# Designing an antibody Fv against a TusA family sulfurtransferase

The target was a sulfurtransferase TusA family protein from Bacillota.

Target sequence (residues unprefixed): MSKKIDCLGDFCPIPLLKAEQEYKKIKNGEKFTIITDLSCATSNIRSAFKDEKCIIEDEEEMPGIWKITIKKL

Starting Fv (heavy chain H: and light chain L:, each numbered sequentially): VH: EVQLQQPGPVLVKPGASVRMSCKASGYTFTDGSINWVKQSHGKSLEWIGIISPGFGIAKYNQKFKGKATLTVDTSSSTAYMELNSLTSEDSAVYYCTRLSLDDETGRVKSYWGQGTSVTVSS VL: DVVLTQTPLSLPVNIGDQASISCKSTKSLLHNDGKSYLDWYLQKPGQSPQLLIYLASNRASGVPDRFSGSGSGTDFTLKISRVEAEDLGVYYCFQNLRSKTFGSGTKLEIK

In silico complex, binder last:
């Protein structure tokens, strides 16, 4: 159901590419989470998915570590 | 456990090329990027570049563009670096390294190979 | 080009001393996200480097709380509250904002 994708140490645009790749694989109602140390990854993902029927939640789990959860509707 | 395994020392002649490996184990190879680092004379460190195994996309320090080529073989979970047109200035220890989130602590941890020593000798 | 200058280059200590290492950057490492992209590594004798501190002040997994990082922008400090024998080695700062650059290194050694 929920998958974690470790993007620590990745550079732009890799977190977005991983998010797009996983989004195509999941079904409606499923979700996945991106773990990243790139603070800009949240805005990049929100911008790329602005026309998609999905819920995006982001959380700075600790200073510099972001958790971005995407649920396909 | 996460490991990055690198070959032992190599001796090469000036003008030749060398290709060294970094074999990853203990995690899904396509989930994390591999950095390469040069250490000259056991003191200074230089970042060479980074490669994403899932996409094969690499990014280089400008100093090493044209000198280093980063590739991956996902079937063997191995990253490679090739250095061309070797000179004595390329004699160094070369490391591969990655960052990951430690699930137990929620903090970042680094993993390093033990390094490949390259000696360029005339 | 970002240059990281560490001082001192060599820091002799006794076990139990406090130690302080400076890293200064020629350009600000403060990103518009409010974070400074400076890390610290330790390379113990005969070993590969290992991450100690990321984003100026966050300890990596497994790093004892006697290590602390501080600073922002261009001036950064690594402190060790009580040096132990296992802390000896070479400390490098590393900037992760612009073309990724290591500092010159500071050797922590016994007096």
């Amino acid at each position: 159901m929920s998958k974690k994708i470790d993007c620590l140490g990745d550079f732009c645009p890799i977190p977005l590419l991983k998010a797009e790749q996983e989004y195509k694989k999941i079904k409606n109602g499923e979700k996945f989470t991106i773990i990243t140390d790139l603070s800009c990854a949240t805005s990049n993902i929100r911008s790329a998915f602005k026309d998609e029927k999905c819920i995006i939640e982001d959380e700075e789990e600790m200073p510099g570590i972001w958790k971005i959860t995407i649920k396909k509707l | 456990e996460v490991q990055l395994q690198q070959p032992g020392p190599v001796l090469v002649k000036p003008g030749a090329s060398v290709r060294m490996s970094c074999k990853a184990s203990g995690y899904t190879f396509t989930d994390g990027s591999i950095n390469w680092v040069k250490q000259s004379h056991g003191k200074s460190l230089e970042w060479i570049g980074i490669i994403s195994p899932g996409f094969g996309i690499a990014k280089y320090n400008q100093k090493f563009k044209g000198k280093a080529t980063l590739t991956v073989d996902t079937s063997s979970s191995t990253a490679y670096m090739e250095l061309n047109s070797l000179t004595s200035e390329d004699s160094a220890v070369y490391y591969c390294t990655r960052l990951s989130l430690d699930d137990e602590t929620g903090r970042v941890k680094s993993y390093w190979g033990q390094g490949t020593s390259v000696t360029v000798s005339s | 080009d970002v240059v990281l200058t560490q001082t001192p280059l060599s820091l002799p200590v006794n076990i139990g001393d406090q130690a302080s290492i400076s890293c200064k950057s020629t350009k600000s490492l403060l990103h518009n996200d409010g974070k400074s992209y400076l890390d610290w590594y330790l390379q113990k004798p005969g070993q590969s480097p290992q991450l100690l501190i990321y984003l100026a002040s966050n300890r990596a997994s497994g790093v004892p709380d006697r290590f602390s990082g501080s600073g922002s922008g261009t001036d950064f400090t690594l402190k060790i509250s009580r040096v132990e024998a296992e802390d000896l080695g070479v400390y490098y700062c590393f900037q992760n904002l612009r073309s990724k650059t290591f500092g010159s290194g500071t050797k922590l050694e016994i007096k």

All structures and binding outcomes here were computed predictions, and none was measured experimentally.

## Design 1: H:R98P

The starting Fv was the first baseline. H:R98P replaced an arginine at the base of CDR-H3 that grazed target D6. Predicted binding after the substitution was weaker, and the baseline stood. The variant had no reliable pose. Proline removed both a positive charge near the aspartate and a backbone NH, and either loss may have mattered.

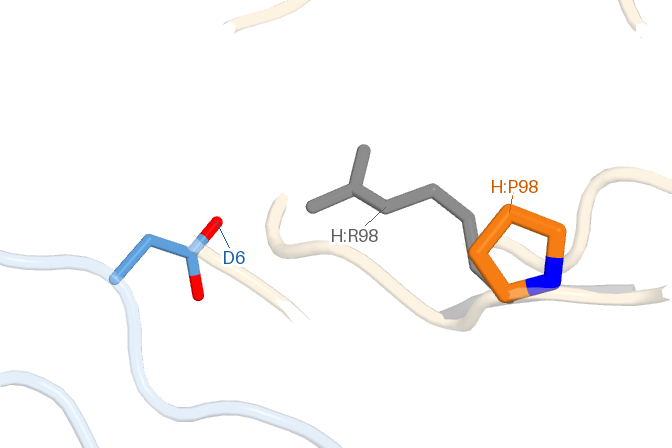
H:R98P near D6, overlaid on the earlier pose, with the old side chain gray, the new one orange and target residues blue. Here and below, any dashes link polar atoms that lie close in one sampled model; some don't hold up in repeat predictions, and the text doesn't count them.

## Design 2: H:V108P

Further along CDR-H3, H:V108P replaced a valine that rested against I65. One would expect this variant to bind far more tightly than the baseline, and it became the new baseline.

The proline packed against L8 instead. H:S33 gained a backbone hydrogen bond to D10, H:S52 met F11, and a backbone bond to K18 passed from H:D31 to H:T30, while L:Y54 and L:L55 lost packing. The ring probably stiffened the loop in a useful shape while still offering a nonpolar surface.

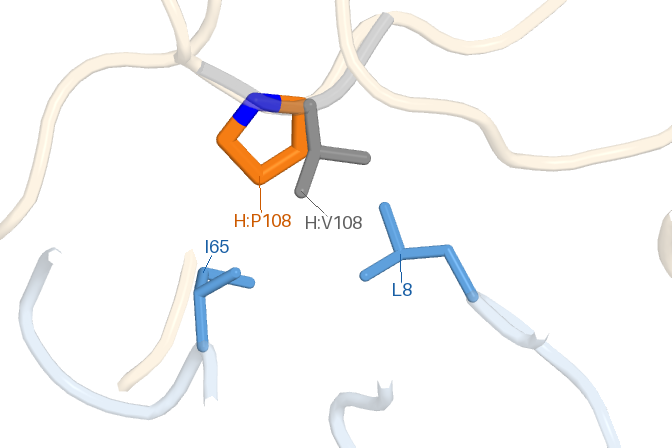
H:V108P with target L8 and I65.

## Design 3: H:L101Y and H:G106S

Both substitutions lay in CDR-H3, where H:L101 nestled among L8, I35 and I65, and H:G106 brushed M62. Judged against the baseline, the pair conferred greatly diminished predicted binding and was dropped.

The Fv adopted a different pose, with the tyrosine against I14 and the serine just reaching it. Tyrosine may have been too bulky for the leucine's hydrophobic niche, although losing the flexible glycine could also have contributed.

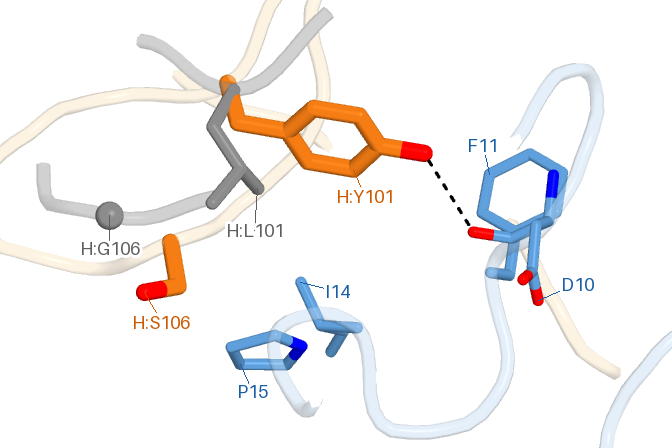
H:L101Y and H:G106S near D10, F11, I14 and P15, with the old binder overlaid on the new pose.

## Design 4: H:L99D

H:L99D put a carboxylate in place of a CDR-H3 leucine that lay against L8 and G9. Modelled binding after this substitution was much weaker, so the leucine stayed. No dependable pose emerged. Burying a charge against a nonpolar patch, with acidic D37 nearby, was probably costly.

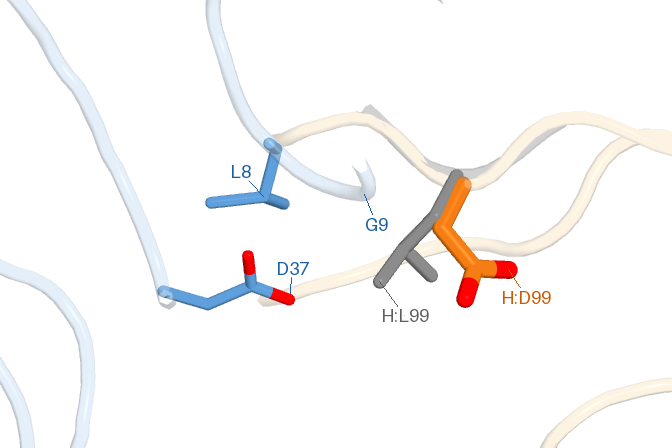
H:L99D near L8, G9 and D37, overlaid on the earlier pose.

## Design 5: H:L99Y and L:D33Y

Tyrosines replaced H:L99, on L8 and G9, and L:D33, a CDR-L1 residue in light contact with S39 and W66. One would expect this variant to bind more weakly than the baseline, and it was set aside.

Both rings packed against their predecessors' partners. Elsewhere, contacts with Q21 and G64 formed, but H:R107 left M62, L:K35 left G64 and H:T30 lost its bond to K18. Accommodating the larger side chains may have disturbed their neighbors.

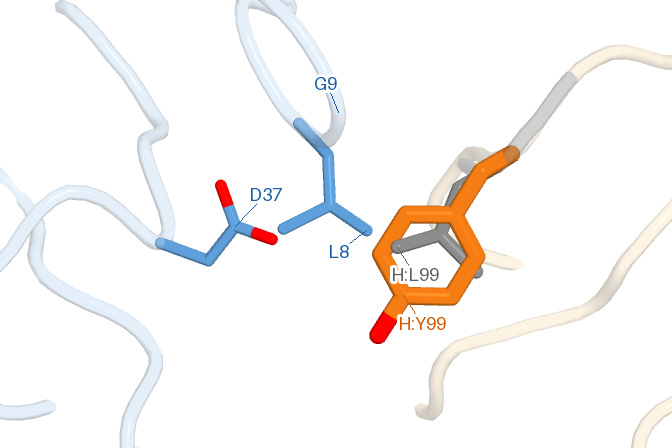
H:L99Y with target L8, G9 and D37.

## Design 6: H:T105A and L:D33K

H:T105A altered a CDR-H3 residue with no persistent target contact, and L:D33K reversed the charge beside S39 and W66. Relative to the baseline, the pair conferred diminished predicted binding and was not kept.

Neither new residue engaged the target steadily. L:K35 again left G64, although H:L101 gained a backbone bond to D6. A second lysine so near L:K35 might have unsettled CDR-L1, but the alanine's effect could not be separated.

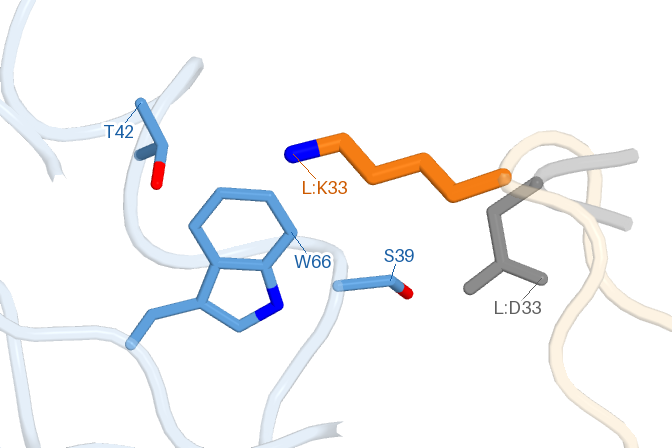
L:D33K with target S39, T42 and W66.

## Design 7: H:G106H and L:Y54H

Histidines replaced H:G106, which brushed M62, and the framework residue L:Y54, which lightly touched M62, P63 and I65. Predicted binding after these substitutions was about the same, and the baseline was retained.

H:H106 still only skimmed M62, while L:H54 hydrogen-bonded to D37. L:N58 moved from P63 to M62, which H:R107 released. Gains and losses seemed to cancel, and position H:106 evidently could accept a sizeable side chain in this setting.

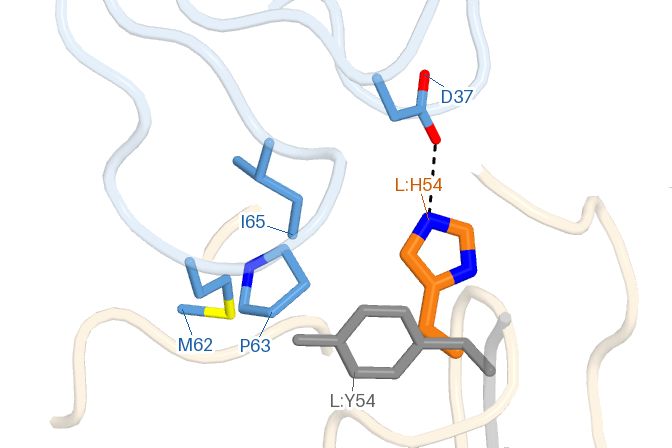
L:Y54H with target D37, M62, P63 and I65.

## Design 8: H:L99V and H:G106L

H:L99V shortened the side chain on L8 and G9, while H:G106L added bulk near M62. The variant would be expected to bind far more weakly than the baseline, and it was discarded.

Its pose could not be placed with confidence. Valine branches next to the backbone and may have fitted the leucine's site poorly, although H:G106L could have shared responsibility.

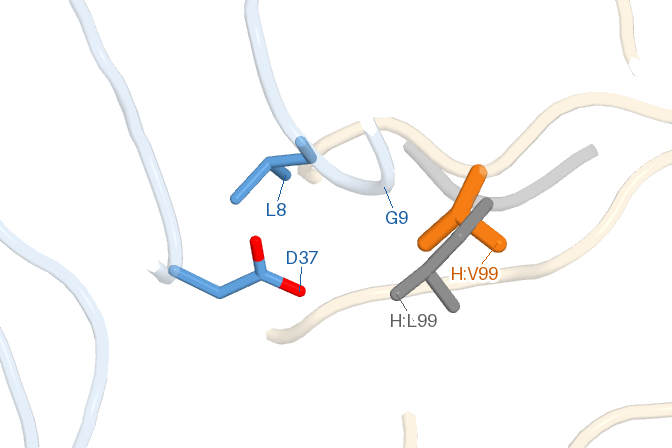
H:L99V with target L8, G9 and D37.

## Design 9: H:F55Y and H:R107W

In CDR-H2, H:F55 lay against the helical residues I14, L17 and K18, and in CDR-H3, H:R107 lay against M62. Judged against the baseline, H:F55Y with H:R107W conferred improved predicted binding, and both were carried forward.

The pose shifted. H:Y55 packed along K18, Q21 and E22, making a backbone hydrogen bond to Q21 and another hydrogen bond to E22, while H:W107 covered M62 and P63. H:D31 paired backbone to backbone with D6, H:S33 bonded to K18 and H:W47 reached F11, as several earlier contacts lapsed. The hydroxyl plausibly suited the polar stretch of helix, and the indole the nonpolar M62 and P63, but neither was tested alone.

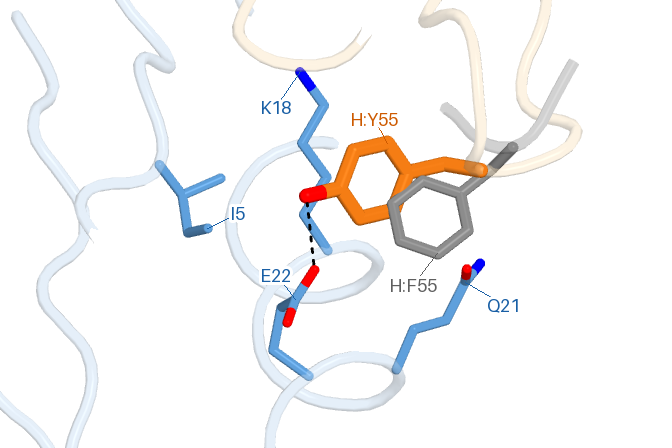
H:F55Y near I5, K18, Q21 and E22, with the old binder overlaid on the new pose.

## Design 10: H:D31E

H:D31E lengthened the CDR-H1 residue whose backbone bonded to that of D6. Computed binding after the substitution was stronger, making this the baseline.

The glutamate kept the same bond and added no contact, so the contacts did not explain the gain. Its longer reach may have brought negative charge closer to K3 and K4.

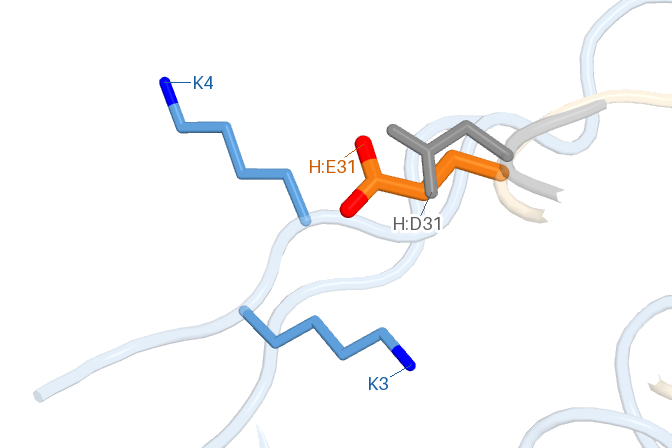
H:D31E with target K3 and K4.

## Design 11: H:I50L and L:Y54I

These substitutions replaced H:I50, which packed against D10, F11 and I14 from CDR-H2, and L:Y54, which now bonded to the P63 backbone and rested on I65. One would expect the variant to bind more weakly than the baseline, and neither substitution was kept.

H:L50 retained only I14, and L:I54 merely grazed D37, although L:N58 took over bonding to P63. Altered branching at one site and loss of the aromatic ring at the other probably loosened the packing.

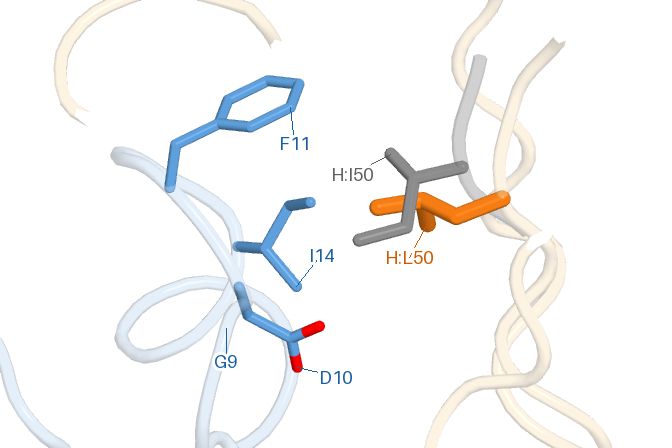
H:I50L with target G9, D10, F11 and I14.

## Design 12: H:Y55W

H:Y55W enlarged the ring lying along K18, Q21 and E22. Against the baseline, it conferred sharply diminished predicted binding, so tyrosine remained.

No well-defined pose was found. Phenylalanine had also lacked a hydroxyl yet supported a pose in earlier designs, so the indole's size or shape probably mattered beyond any lost hydrogen bond.

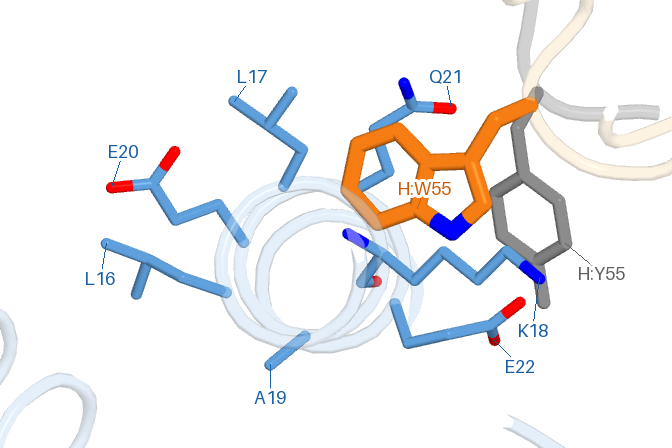
H:Y55W beside the helix from L16 to E22, overlaid on the earlier pose.

## Design 13: L:L55I and L:A56N

In CDR-L2, L:L55I altered the residue resting on G64, and L:A56N a neighbor without lasting target contact. Predicted binding after the pair was stronger, and both entered the baseline.

L:I55 stayed on G64, and L:N56 made no steady contact. Elsewhere, H:L101 gained M62 and L:K35 gained W66. The benefit was therefore probably indirect, through subtle reseating of the Fv, and could not be assigned to either substitution.

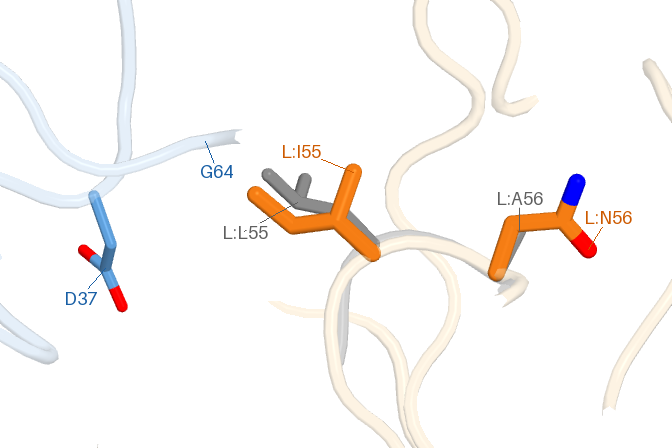
L:L55I and L:A56N with target D37 and G64.

## Design 14: H:G106M and L:I55Y

Larger side chains replaced H:G106, at the edge of M62, and L:I55, on G64. One would expect this variant to bind much more weakly than the baseline, which was therefore kept.

The methionine hardly touched M62, while the tyrosine packed against D37 and bonded to its side chain and backbone. The pose shifted, breaking the H:E31 bond to D6, the H:S33 bond to K18 and the H:W47 contact with F11. New contacts apparently could not compensate for this displacement.

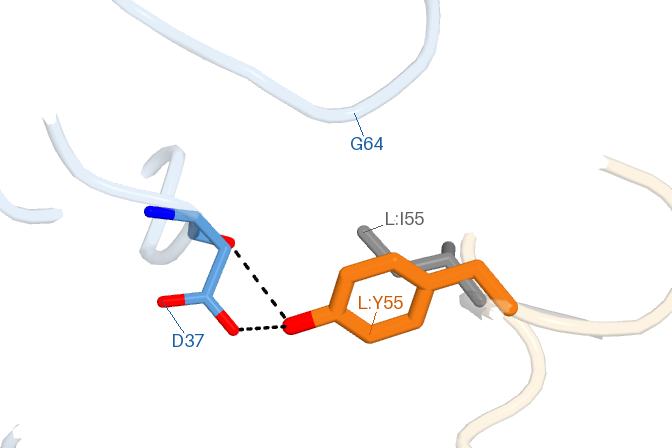
L:I55Y with target D37 and G64.

## Design 15: H:L99P

H:L99P introduced a ring where leucine now packed against L8 alone. Judged against the baseline, it conferred diminished predicted binding and was not adopted.

The proline touched both L8 and G9, but H:L101 lost M62 and I65. Constraining the backbone here probably pulled that neighbor out of place.

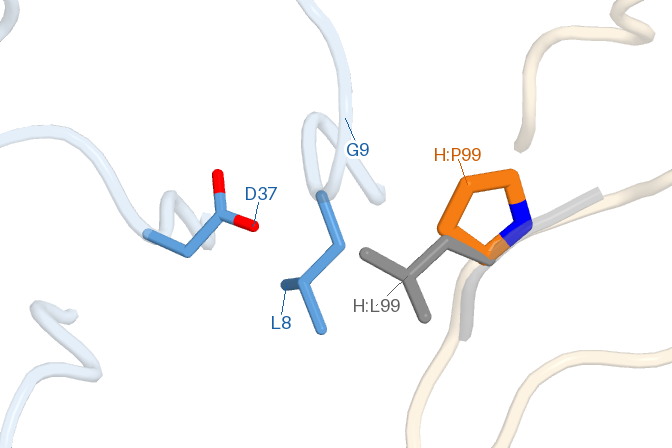
H:L99P with target L8, G9 and D37.

## Design 16: H:S33T and H:L99I

H:S33T added a methyl group to the CDR-H1 serine bonded to D10 and K18, and H:L99I moved the branch point of the leucine on L8. Modelled binding after these substitutions was far weaker, and the baseline stood.

The threonine kept both bonds and also packed against D10, the isoleucine stayed on L8, and H:E31 reached K3. However, H:S100 lost its hydrogen bond to D6. Branching near the backbone may have crowded the site, though the contacts only partly explained so large a decline.

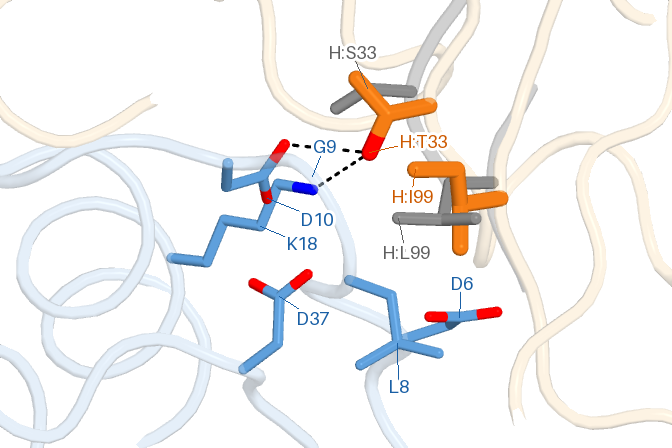
H:S33T and H:L99I with target D6, L8, G9, D10, K18 and D37.

## The best design and what the target favored

Design 13 was the best overall, carrying H:D31E, H:F55Y, H:R107W, H:V108P, L:L55I and L:A56N. It had a confidently modelled interface and was predicted to bind far more strongly than the starting Fv.

Final sequence: VH: EVQLQQPGPVLVKPGASVRMSCKASGYTFTEGSINWVKQSHGKSLEWIGIISPGYGIAKYNQKFKGKATLTVDTSSSTAYMELNSLTSEDSAVYYCTRLSLDDETGWPKSYWGQGTSVTVSS VL: DVVLTQTPLSLPVNIGDQASISCKSTKSLLHNDGKSYLDWYLQKPGQSPQLLIYINSNRASGVPDRFSGSGSGTDFTLKISRVEAEDLGVYYCFQNLRSKTFGSGTKLEIK

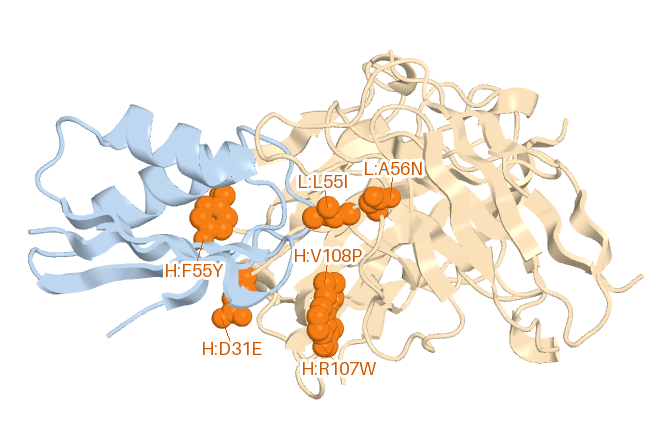
The final complex, with the target pale blue, the binder pale orange and side chains differing from the start as orange spheres.

The predictions favored a nonpolar CDR-H3 surface over L8, M62, P63 and I65, formed by leucines at H:99 and H:101, tryptophan at H:107 and proline at H:108. Beside it, D6 took a salt bridge from H:R98, a hydrogen bond from H:S100 and a backbone bond from H:31, where glutamate was preferred to aspartate.

Around D10, F11 and the adjoining helix, they favored a small hydrogen-bonding serine at H:33, isoleucine at H:50 and tyrosine at H:55. On the light chain, the favored arrangement placed L:D33 at S39, L:K35 in a salt bridge with E60, L:Y54 at P63 and I65, and an aliphatic L:I55 on G64.

The predictions argued against replacing H:L99, since every design that did so fared worse, and against proline at H:98 or tryptophan at H:55. Tyrosine at H:101 or L:55, and tyrosine or lysine at L:33, also looked best avoided, though each was tested only in a pair. Extra local contacts were generally not worth displacing those already in place.